The target is the calcitonin receptor.

Target sequence: GPYIFKPRCLKFSFLQRMAPSLTSTVSYTDPTLEPVVTEHSPVRQKIIDSQFKCYERMNRDPPYRKKGLFCNRTWDGWLCWDDTPAGRVTAQNCPDYFPDFDPTERASKYCDETGNWFRHPESNRTWSNYTLCNSFTSEKLKVGPD

Starting binder sequence: NELKEELKKILHKYEKEGDSSKKIFKKMIKELEKLKKKYPDEKEIIEEIIEEVKDLMLNVNVSGETAIEMLEFVIMMN

Computed backbone of the complex, before any changes:
Amino acid sequence: GPYIFKPRCLKFSFLQRMAPSLTSTVSYTDPTLEPVVTEHSPVRQKIIDSQFKCYERMNRDPPYRKKGLFCNRTWDGWLCWDDTPAGRVTAQNCPDYFPDFDPTERASKYCDETGNWFRHPESNRTWSNYTLCNSFTSEKLKVGPD
Amino acid sequence: NELKEELKKILHKYEKEGDSSKKIFKKMIKELEKLKKKYPDEKEIIEEIIEEVKDLMLNVNVSGETAIEMLEFVIMMN
């Protein structure tokens, strides 16, 4: 697939790229630097922290032990998804990274009957469903099906 | 690098224009297609950014401000 983050290569390449970035973000804005701000984004840091925790968990957790087809644990860019039996929709709370996201709503990911994570038909890329996370939609549906 | 600095300037411009998230994502894709020609050595990175912006369009309908935050993250991670 098009994802640079496949497990065998992603772990080493990702760690090298992320580690230097984290080190460089500890500096204060310095008046001797260019006036365009090197901004720290709390959003970016939250996502980076979540990604590290996801990879730690994926490396620590034992192999899937149940019988049958399943989708492998994965990081989709925002959330960590556990090994999931084929033919099942798995869901978890939306992330709290963005002000427009409602963390009481549910993101979801479908593991198809062949043991492959669902691919969106328009992109043909692995896709997780975040369409319910918009705060406007969830504000109208807070008492609905959680 | 020069590509990322140019992308940051483009996002700053979009932030001031106040467009919807869908409009911002569409404009970013069009600009990224132009930048492939300007930065041929970075064509593959630009193409991956385009695909990630398309994935955002399939998943979210957020404020323009939130769209800018999402794009800044996409740019930084590539």
């Amino acid at each position: 697939g098009p994802y640079i983050f496949k497990p065998r290569c992603l772990k080493f390449s990702f760690l090298q790229r992320m580690a230097p970035s984290l080190t460089s973000t500890v500096s204060y804005t310095d008046p001797t630097l260019e006036p365009v701000v090197t901004e720290h984004s709390p959003v970016r840091q939250k996502i980076i922290d979540s990604q590290f925790k996801c990879y730690e968990r994926m490396n620590r957790d034992p192999p899937y032990r149940k019988k049958g087809l399943f989708c492998n644990r994965t990081w989709d860019g925002w959330l960590c998804w556990d090994d999931t039996p084929a033919g099942r929709v798995t869901a978890q709370n939306c992330p709290d990274y963005f002000p427009d996201f409602d963390p009481t709503e549910r993101a979801s990911k479908y593991c198809d009957e062949t043991g492959n994570w669902f691919r969106h038909p328009e992109s043909n890329r692995t896709w997780s469903n975040y369409t319910l996370c918009n705060s406007f939609t969830s504000e109208k549906l807070k008492v609905g099906p959680d | 690098n020069e590509l990322k600095e140019e992308l940051k300037k483009i996002l700053h411009k979009y932030e001031k224009e106040g467009d919807s998230s869908k409009k911002i994502f569409k404009k970013m894709i069009k600009e990224l297609e132009k930048l492939k020609k300007k930065y041929p050595d970075e064509k593959e990175i630009i193409e991956e950014i385009i695909e990630e912006v398309k994935d955002l369009m399939l998943n979210v309908n957020v404020s323009g401000e939130t769209a800018i935050e999402m794009l800044e993250f996409v740019i930084m991670m590539n």

All structures and outcomes here come from computed predictions rather than measurements, so real binding may differ.

## Mutant 1

True or false: combining E51D, N59D and V60T strengthens predicted binding.

False; it gets far weaker, and the starting design remains the incumbent, the best so far. In the binder's helix 3, Glu51 lies against target Arg125, while Asn59 packs on target Trp127 and Tyr130 and hydrogen-bonds to the backbone of Ser128 and Tyr130. Binder Val60, in the following loop, touches target Trp78 and Phe101. The mutant cannot be placed reliably, perhaps because aromatic surroundings suit charge and polarity poorly.

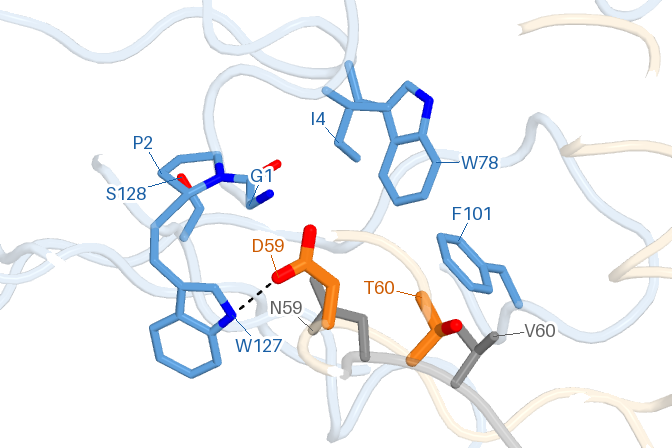
N59D and V60T with target residues including Trp78, Phe101, Trp127 and Ser128, showing old side chains in gray, new ones in orange and the target's in blue. The close-ups each come from a single predicted structure, whose polar contacts are dashed; only those that persist from model to model count as bonds in the text.

## Mutant 2

Is the E52D mutant predicted to be a poorer binder than the incumbent?

Yes, much poorer, and it is dropped. Glu52 in helix 3 only grazes target Arg125. The shorter Asp52 forms a salt bridge with that arginine, as does binder Glu51, but the binder shifts and its Glu48 bridge breaks. The new bridges may come at the cost of a better overall fit.

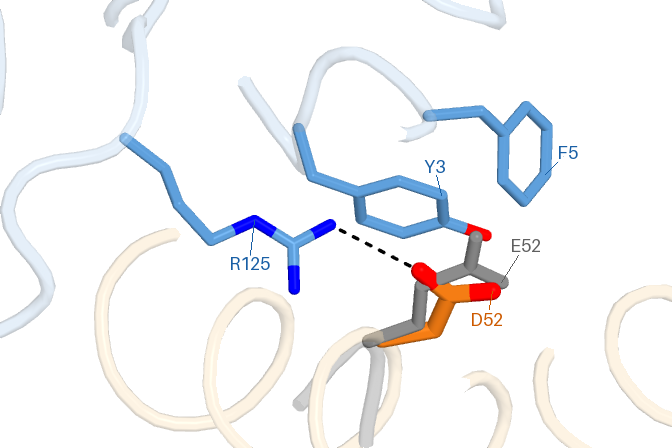
E52D with target Tyr3, Phe5 and Arg125.

## Mutant 3

How is predicted binding affected by M57I?

Positively, and this mutant becomes the incumbent. Neither methionine nor isoleucine at this helix 3 position keeps steady contact with the target. The binder shifts, and its Val60 loses touch with target Phe101. The contacts do not explain the gain, which might come from packing within the binder.

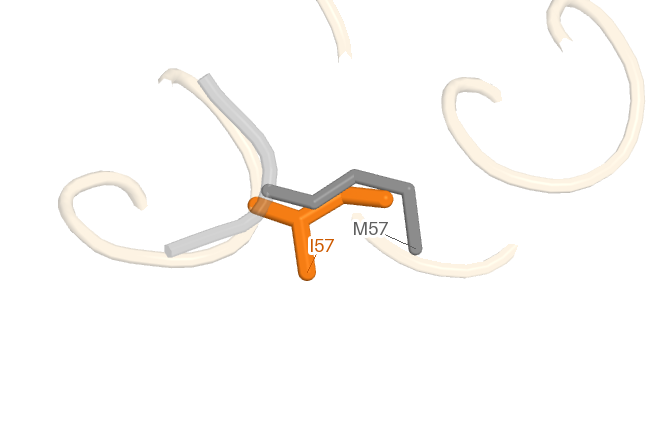
M57I, with no target residue near enough to be drawn.

## Mutant 4

True or false: K13E, E69M and F73D together strengthen predicted binding.

True, it improves, and all three swaps carry forward. In helix 4, Glu69 merely brushes target Val43 and Pro99, whereas Met69 packs on the nonpolar ring of Pro99. Binder Phe73 rests on target Arg44 and Ile47; Asp73 instead forms a salt bridge with Arg44. Position 13, in helix 1, makes no lasting contact either way, and binder Val60 regains target Phe101. Both helix 4 swaps make chemical sense, but neither can be credited alone.

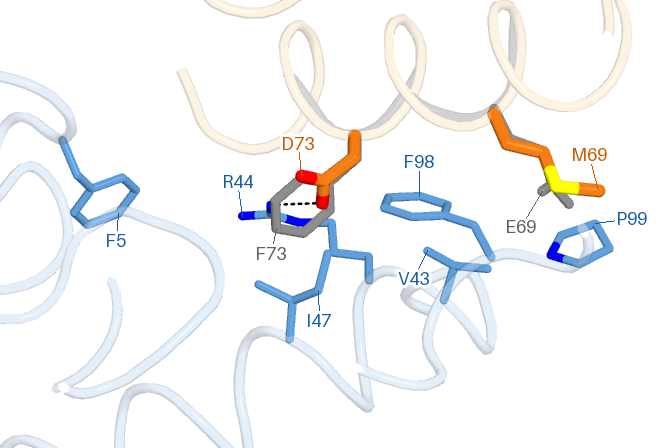
F73D and E69M with target Val43, Arg44, Ile47, Phe98 and Pro99.

## Mutant 5

Is the E52R mutant expected to bind more poorly than the incumbent?

No, it is an equivalent binder, and the incumbent stays. Binder Glu52 has no stable contact here, and Arg52 only skims target Gly77 and Arg125. Since charge reversal is tolerated while aspartate is not, side-chain length or helix preference may matter more than charge.

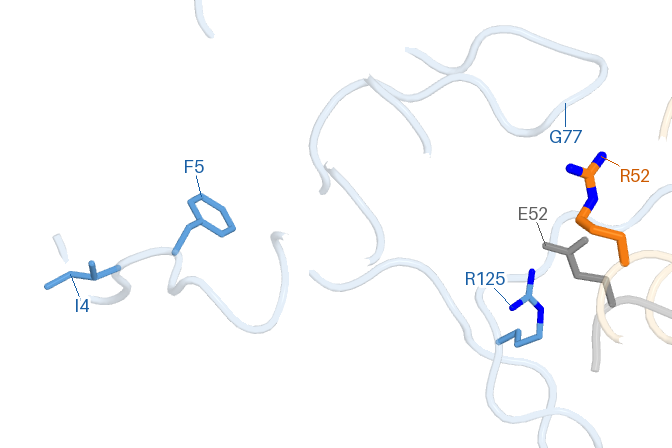
E52R with target Ile4, Phe5, Gly77 and Arg125.

## Mutant 6

How is predicted binding affected by L56W with N78W?

Negatively, so neither is kept. Trp56 in helix 3 packs on target Trp78, as leucine does, while the swap at the binder's last residue loses a faint contact with target Arg8. The binder shifts and gains backbone hydrogen bonds, but its Asn59 gives up its side-chain hold on target Ser128 and Tyr130. Extra bulk at 56 may be unseating that asparagine.

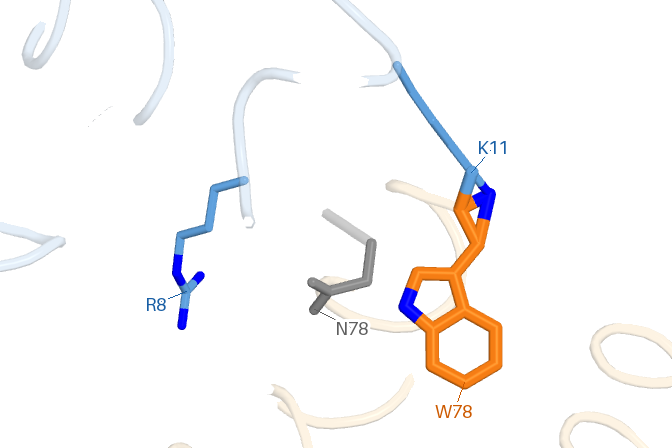
The binder's N78W with target Arg8 and Lys11.

## Mutant 7

True or false: pairing E51A with M76E strengthens predicted binding.

True, it improves, making this the new incumbent. Ala51 touches target Arg125 just as glutamate does. In helix 4, Glu76 keeps methionine's packing on target Arg44 but loses a backbone hydrogen bond to it. Alanine's liking for helices or an acid near the arginine could help, though the contacts show no clear gain.

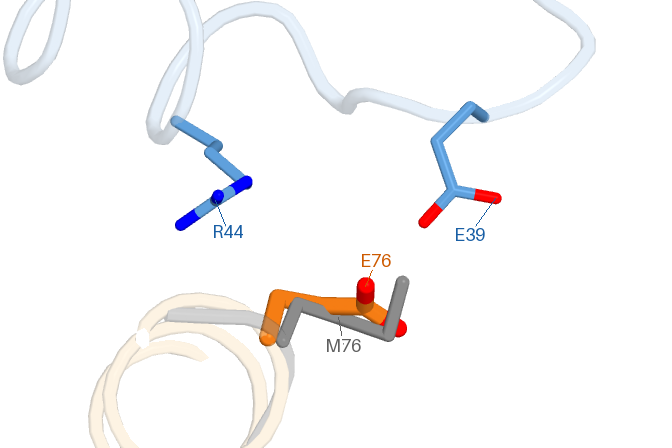
M76E with target Glu39 and Arg44.

## Mutant 8

Is the mutant with L58Q and M70A predicted to be a poorer binder than the incumbent?

Yes, far poorer, and it is discarded. Leu58 in helix 3 packs on target His120 and Glu122, and Met70 in helix 4 reaches target Trp78, Phe98 and Phe101. No dependable bound position emerges for the mutant. Alanine probably leaves a gap against the aromatic rings, although the more polar Gln58 may share the blame.

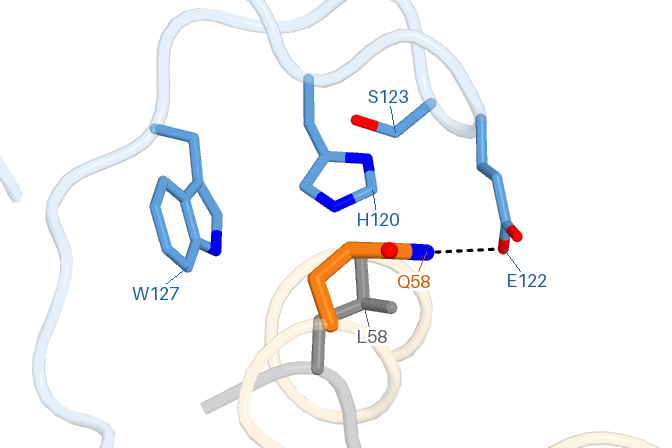
L58Q with target His120, Glu122, Ser123 and Trp127.

## Mutant 9

How is predicted binding affected by A51W plus N61Q?

Negatively, and the incumbent holds. Binder Trp51 adds target Ser123 to the existing contact with Arg125. In the loop, Gln61 keeps the hydrogen bond that Asn61 makes to target Asn134, as expected for a bond made through the binder's backbone. Nothing in these contacts accounts for the decline.

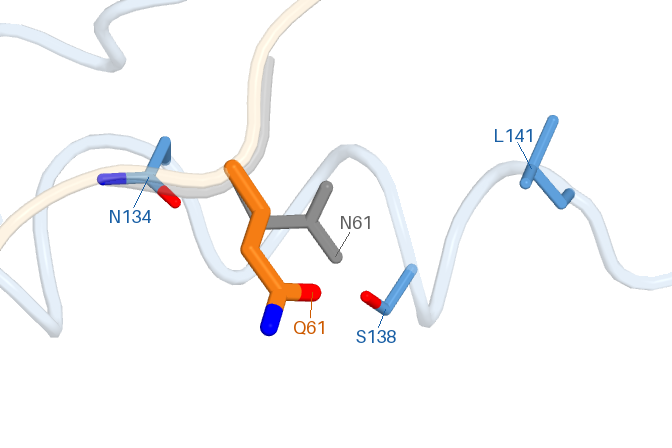
N61Q with target Asn134, Ser138 and Leu141.

## Mutant 10

True or false: S63D strengthens predicted binding.

False; it becomes much weaker, and serine stays. The loop's Ser63 hydrogen-bonds to target Asp100 through both backbone and side chain. Asp63 keeps only the backbone bond and puts one negative charge beside another. The binder shifts, and a new salt bridge from its Glu76 to target Arg44 apparently cannot offset the lost hydroxyl and likely repulsion.

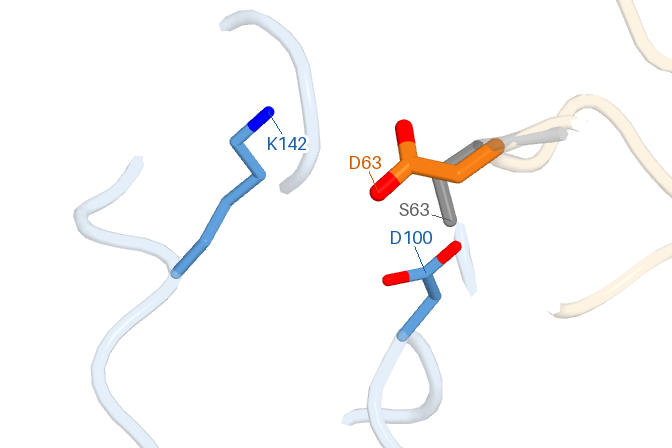
S63D with target Asp100 and Lys142.

## Mutant 11

Is the D73T mutant modelled as a poorer binder than the incumbent?

No, it is about equal, and Asp73 is retained. Threonine gives up the salt bridge to target Arg44 and packs on Val43 and Ile47. As the binder shifts, its Met77 also meets Ile47. Nonpolar packing seems able to stand in for the charge pair here.

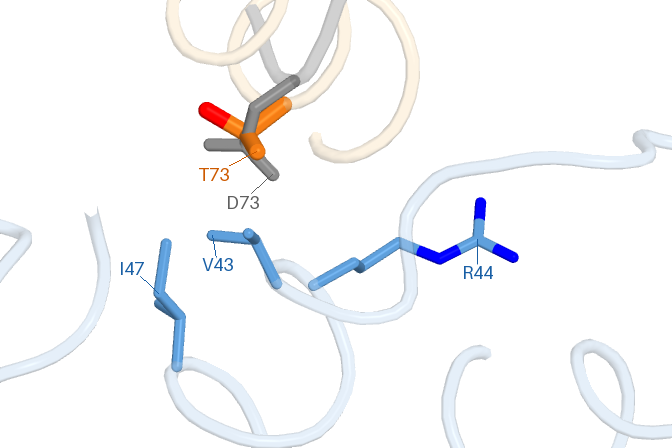
D73T with target Val43, Arg44 and Ile47.

## Mutant 12

How is predicted binding affected by E52R, E76M and M77E together?

It isn't, really, so the incumbent remains. Binder Arg52 brings a like charge near target Arg125, and Met76 packs on target Arg44 as glutamate does. At the end of helix 4, Met77 rests on target Cys9, whereas Glu77 just brushes Arg17. These positions appear forgiving, unless opposing effects cancel.

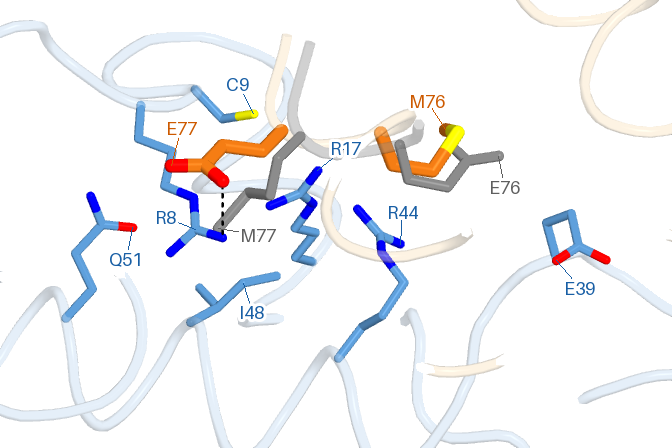
M77E and E76M with target residues including Cys9, Arg17 and Arg44.

## Mutant 13

True or false: V60A combined with D73K strengthens predicted binding.

False; it weakens sharply, and both swaps are rejected. The mutant has no convincing placement on the target. Alanine offers less surface than binder Val60 to target Trp78 and Phe101, and lysine puts a positive charge where binder Asp73 pairs with target Arg44. Since threonine serves at 73, the missing salt bridge alone is an unlikely cause.

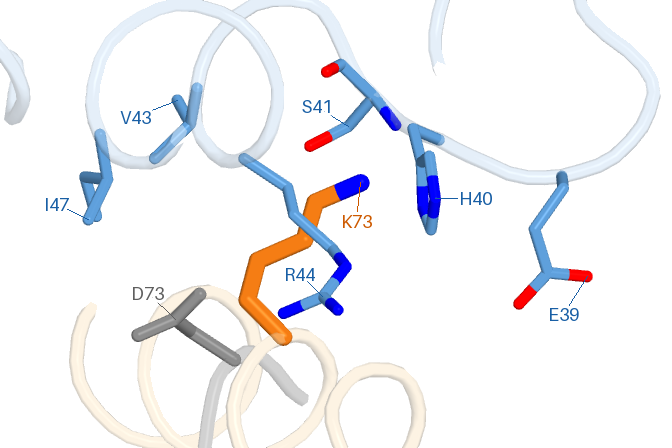
D73K, overlaid on the incumbent's pose, with target Glu39, Val43, Arg44 and Ile47.

## Mutant 14

Is the mutant with M70W and E76Q expected to bind more poorly than the incumbent?

Yes, by a wide margin, and it is set aside. Binder Trp70 touches target Trp78, Phe98 and Phe101, as methionine does, but the binder shifts and its Gln76 no longer holds on to target Arg44. A large, rigid ring may fit this aromatic patch less well than flexible methionine, though the swaps are not separated.

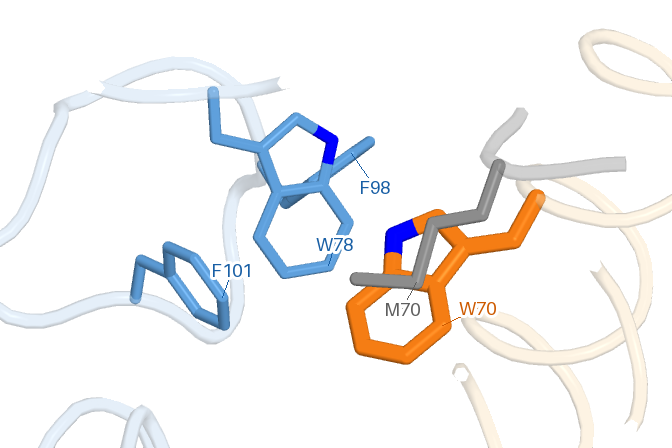
M70W with target Trp78, Phe98 and Phe101.

## Mutant 15

How is predicted binding affected by L58E with N59D?

Very negatively, leaving the incumbent unchanged. The mutant's position on the target is uncertain. Binder Glu58 would put an acid where leucine touches target His120 and the acidic Glu122. Binder Asp59 lacks the amide group with which asparagine can donate hydrogen bonds to the target's backbone at Ser128 and Tyr130. Either could be responsible.

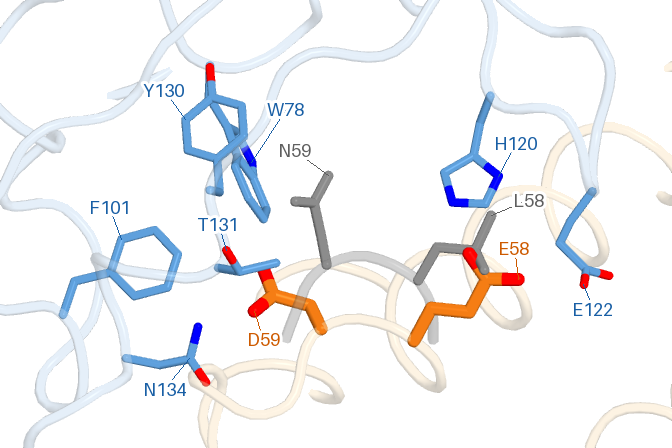
N59D and L58E, overlaid on the incumbent's pose, with target residues including His120, Glu122 and Tyr130.

## Mutant 16

True or false: L7Q together with T66E strengthens predicted binding.

False; it is far weaker, and neither swap survives. Thr66 in helix 4 packs on target Phe98 and Asp100 and hydrogen-bonds to the latter, while Leu7 in helix 1 has no regular target contact. The mutant yields no trustworthy complex. Glutamate would probably repel Asp100, much as suspected for S63D, and Gln7 might loosen the binder's own fold.

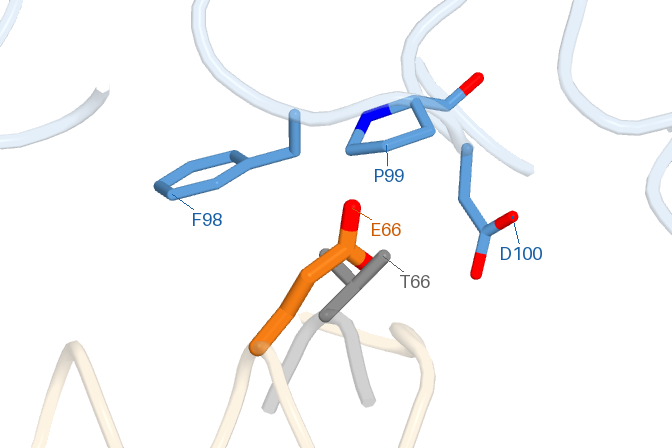
T66E with target Phe98, Pro99 and Asp100.

## Mutant 17

Is the mutant carrying E48W, L58Y and M70T predicted to be a poorer binder than the incumbent?

Yes, much poorer, so it goes no further. Trp48 in helix 3 forfeits the salt bridge to target Arg125, which binder Glu52 picks up. Binder Tyr58 adds target Trp127 to leucine's contacts, but Thr70 reaches only target Phe98, losing Trp78 and Phe101. The binder shifts, pulling its Val60 off target Phe101 and its Glu76 off Arg44. Thinner coverage of the aromatic patch plausibly contributes.

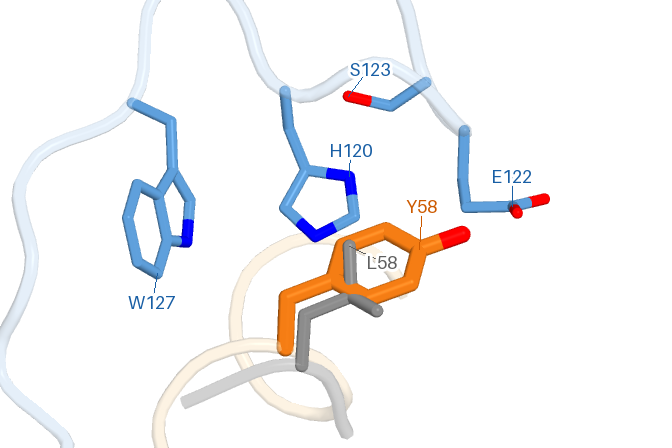
L58Y with target His120, Glu122, Ser123 and Trp127.

## Mutant 18

How is predicted binding affected by E44R?

Hardly at all, and the incumbent stands. The binder's position 44, in helix 3, makes no sustained target contact as either glutamate or arginine, which probably explains why reversing its charge matters so little.

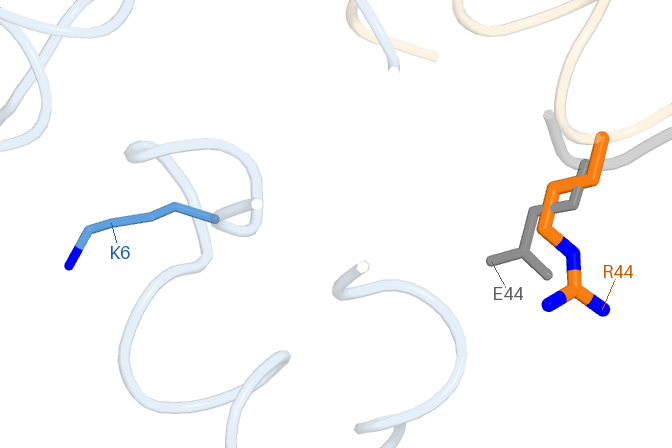
The binder's E44R with target Lys6.

## Mutant 19

True or false: E44Q paired with V60N strengthens predicted binding.

False; it falls steeply, and the pair is dropped. No reliable binding arrangement is found. Because binder position 44 tolerates even charge reversal, suspicion falls on V60N, which replaces the nonpolar contact with target Trp78 and Phe101 with a polar amide.

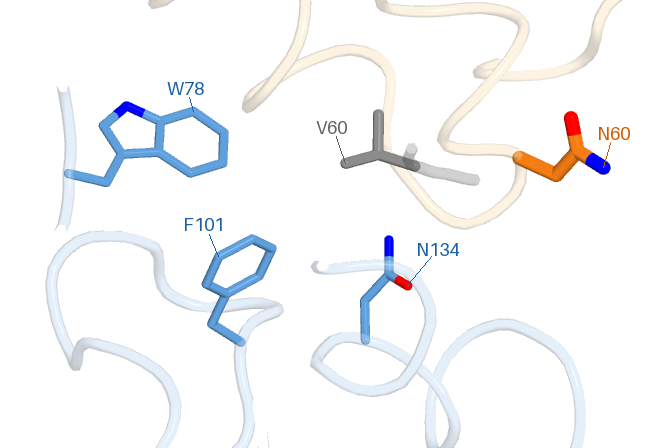
V60N with target Trp78, Phe101 and Asn134.

## What the target wants

The best design overall is mutant 7, which carries K13E, E51A, M57I, E69M, F73D and M76E. It is predicted to bind far better than the starting design, with a confidently modelled interface.

Final binder sequence: NELKEELKKILHEYEKEGDSSKKIFKKMIKELEKLKKKYPDEKEIIEEIIAEVKDLILNVNVSGETAIMMLEDVIEMN

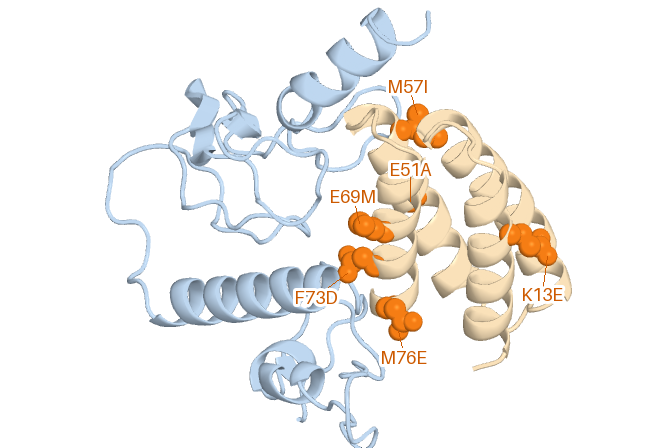
The final complex, with the target in pale blue, the binder in pale orange and side chains that differ from the start as orange spheres.

The predictions favor moderately sized nonpolar side chains against the target's Trp78, Phe98 and Phe101, supplied by binder Leu56, Val60 and Met70, with Met69 alongside on target Phe98 and Pro99. They also favor keeping binder Leu58 against target His120 and Glu122, and Asn59 bonded to the target backbone at Ser128 and Tyr130. Every mutant altering 56, 58, 59, 60 or 70 fares worse, though each carries other swaps too.

Target Asp100 appears to want small hydroxyl partners, binder Ser63 and Thr66. Target Arg125 pairs with binder Glu48 and Asp55, and alanine suffices at 51. Near target Arg44 and Ile47, binder position 73 accepts either aspartate or threonine, while positions 44, 76 and 77 seem to allow some latitude. Isoleucine is preferred to methionine at 57, despite making no steady contact.

The predictions argue against acids facing target Asp100 and against aspartate at binder position 52. Less directly, they discourage acids at 58 and 59, lysine at 73, and shrunken, polar or oversized side chains on the aromatic patch. An added salt bridge or hydrogen bond is no assurance of better predicted binding when existing contacts are lost with it.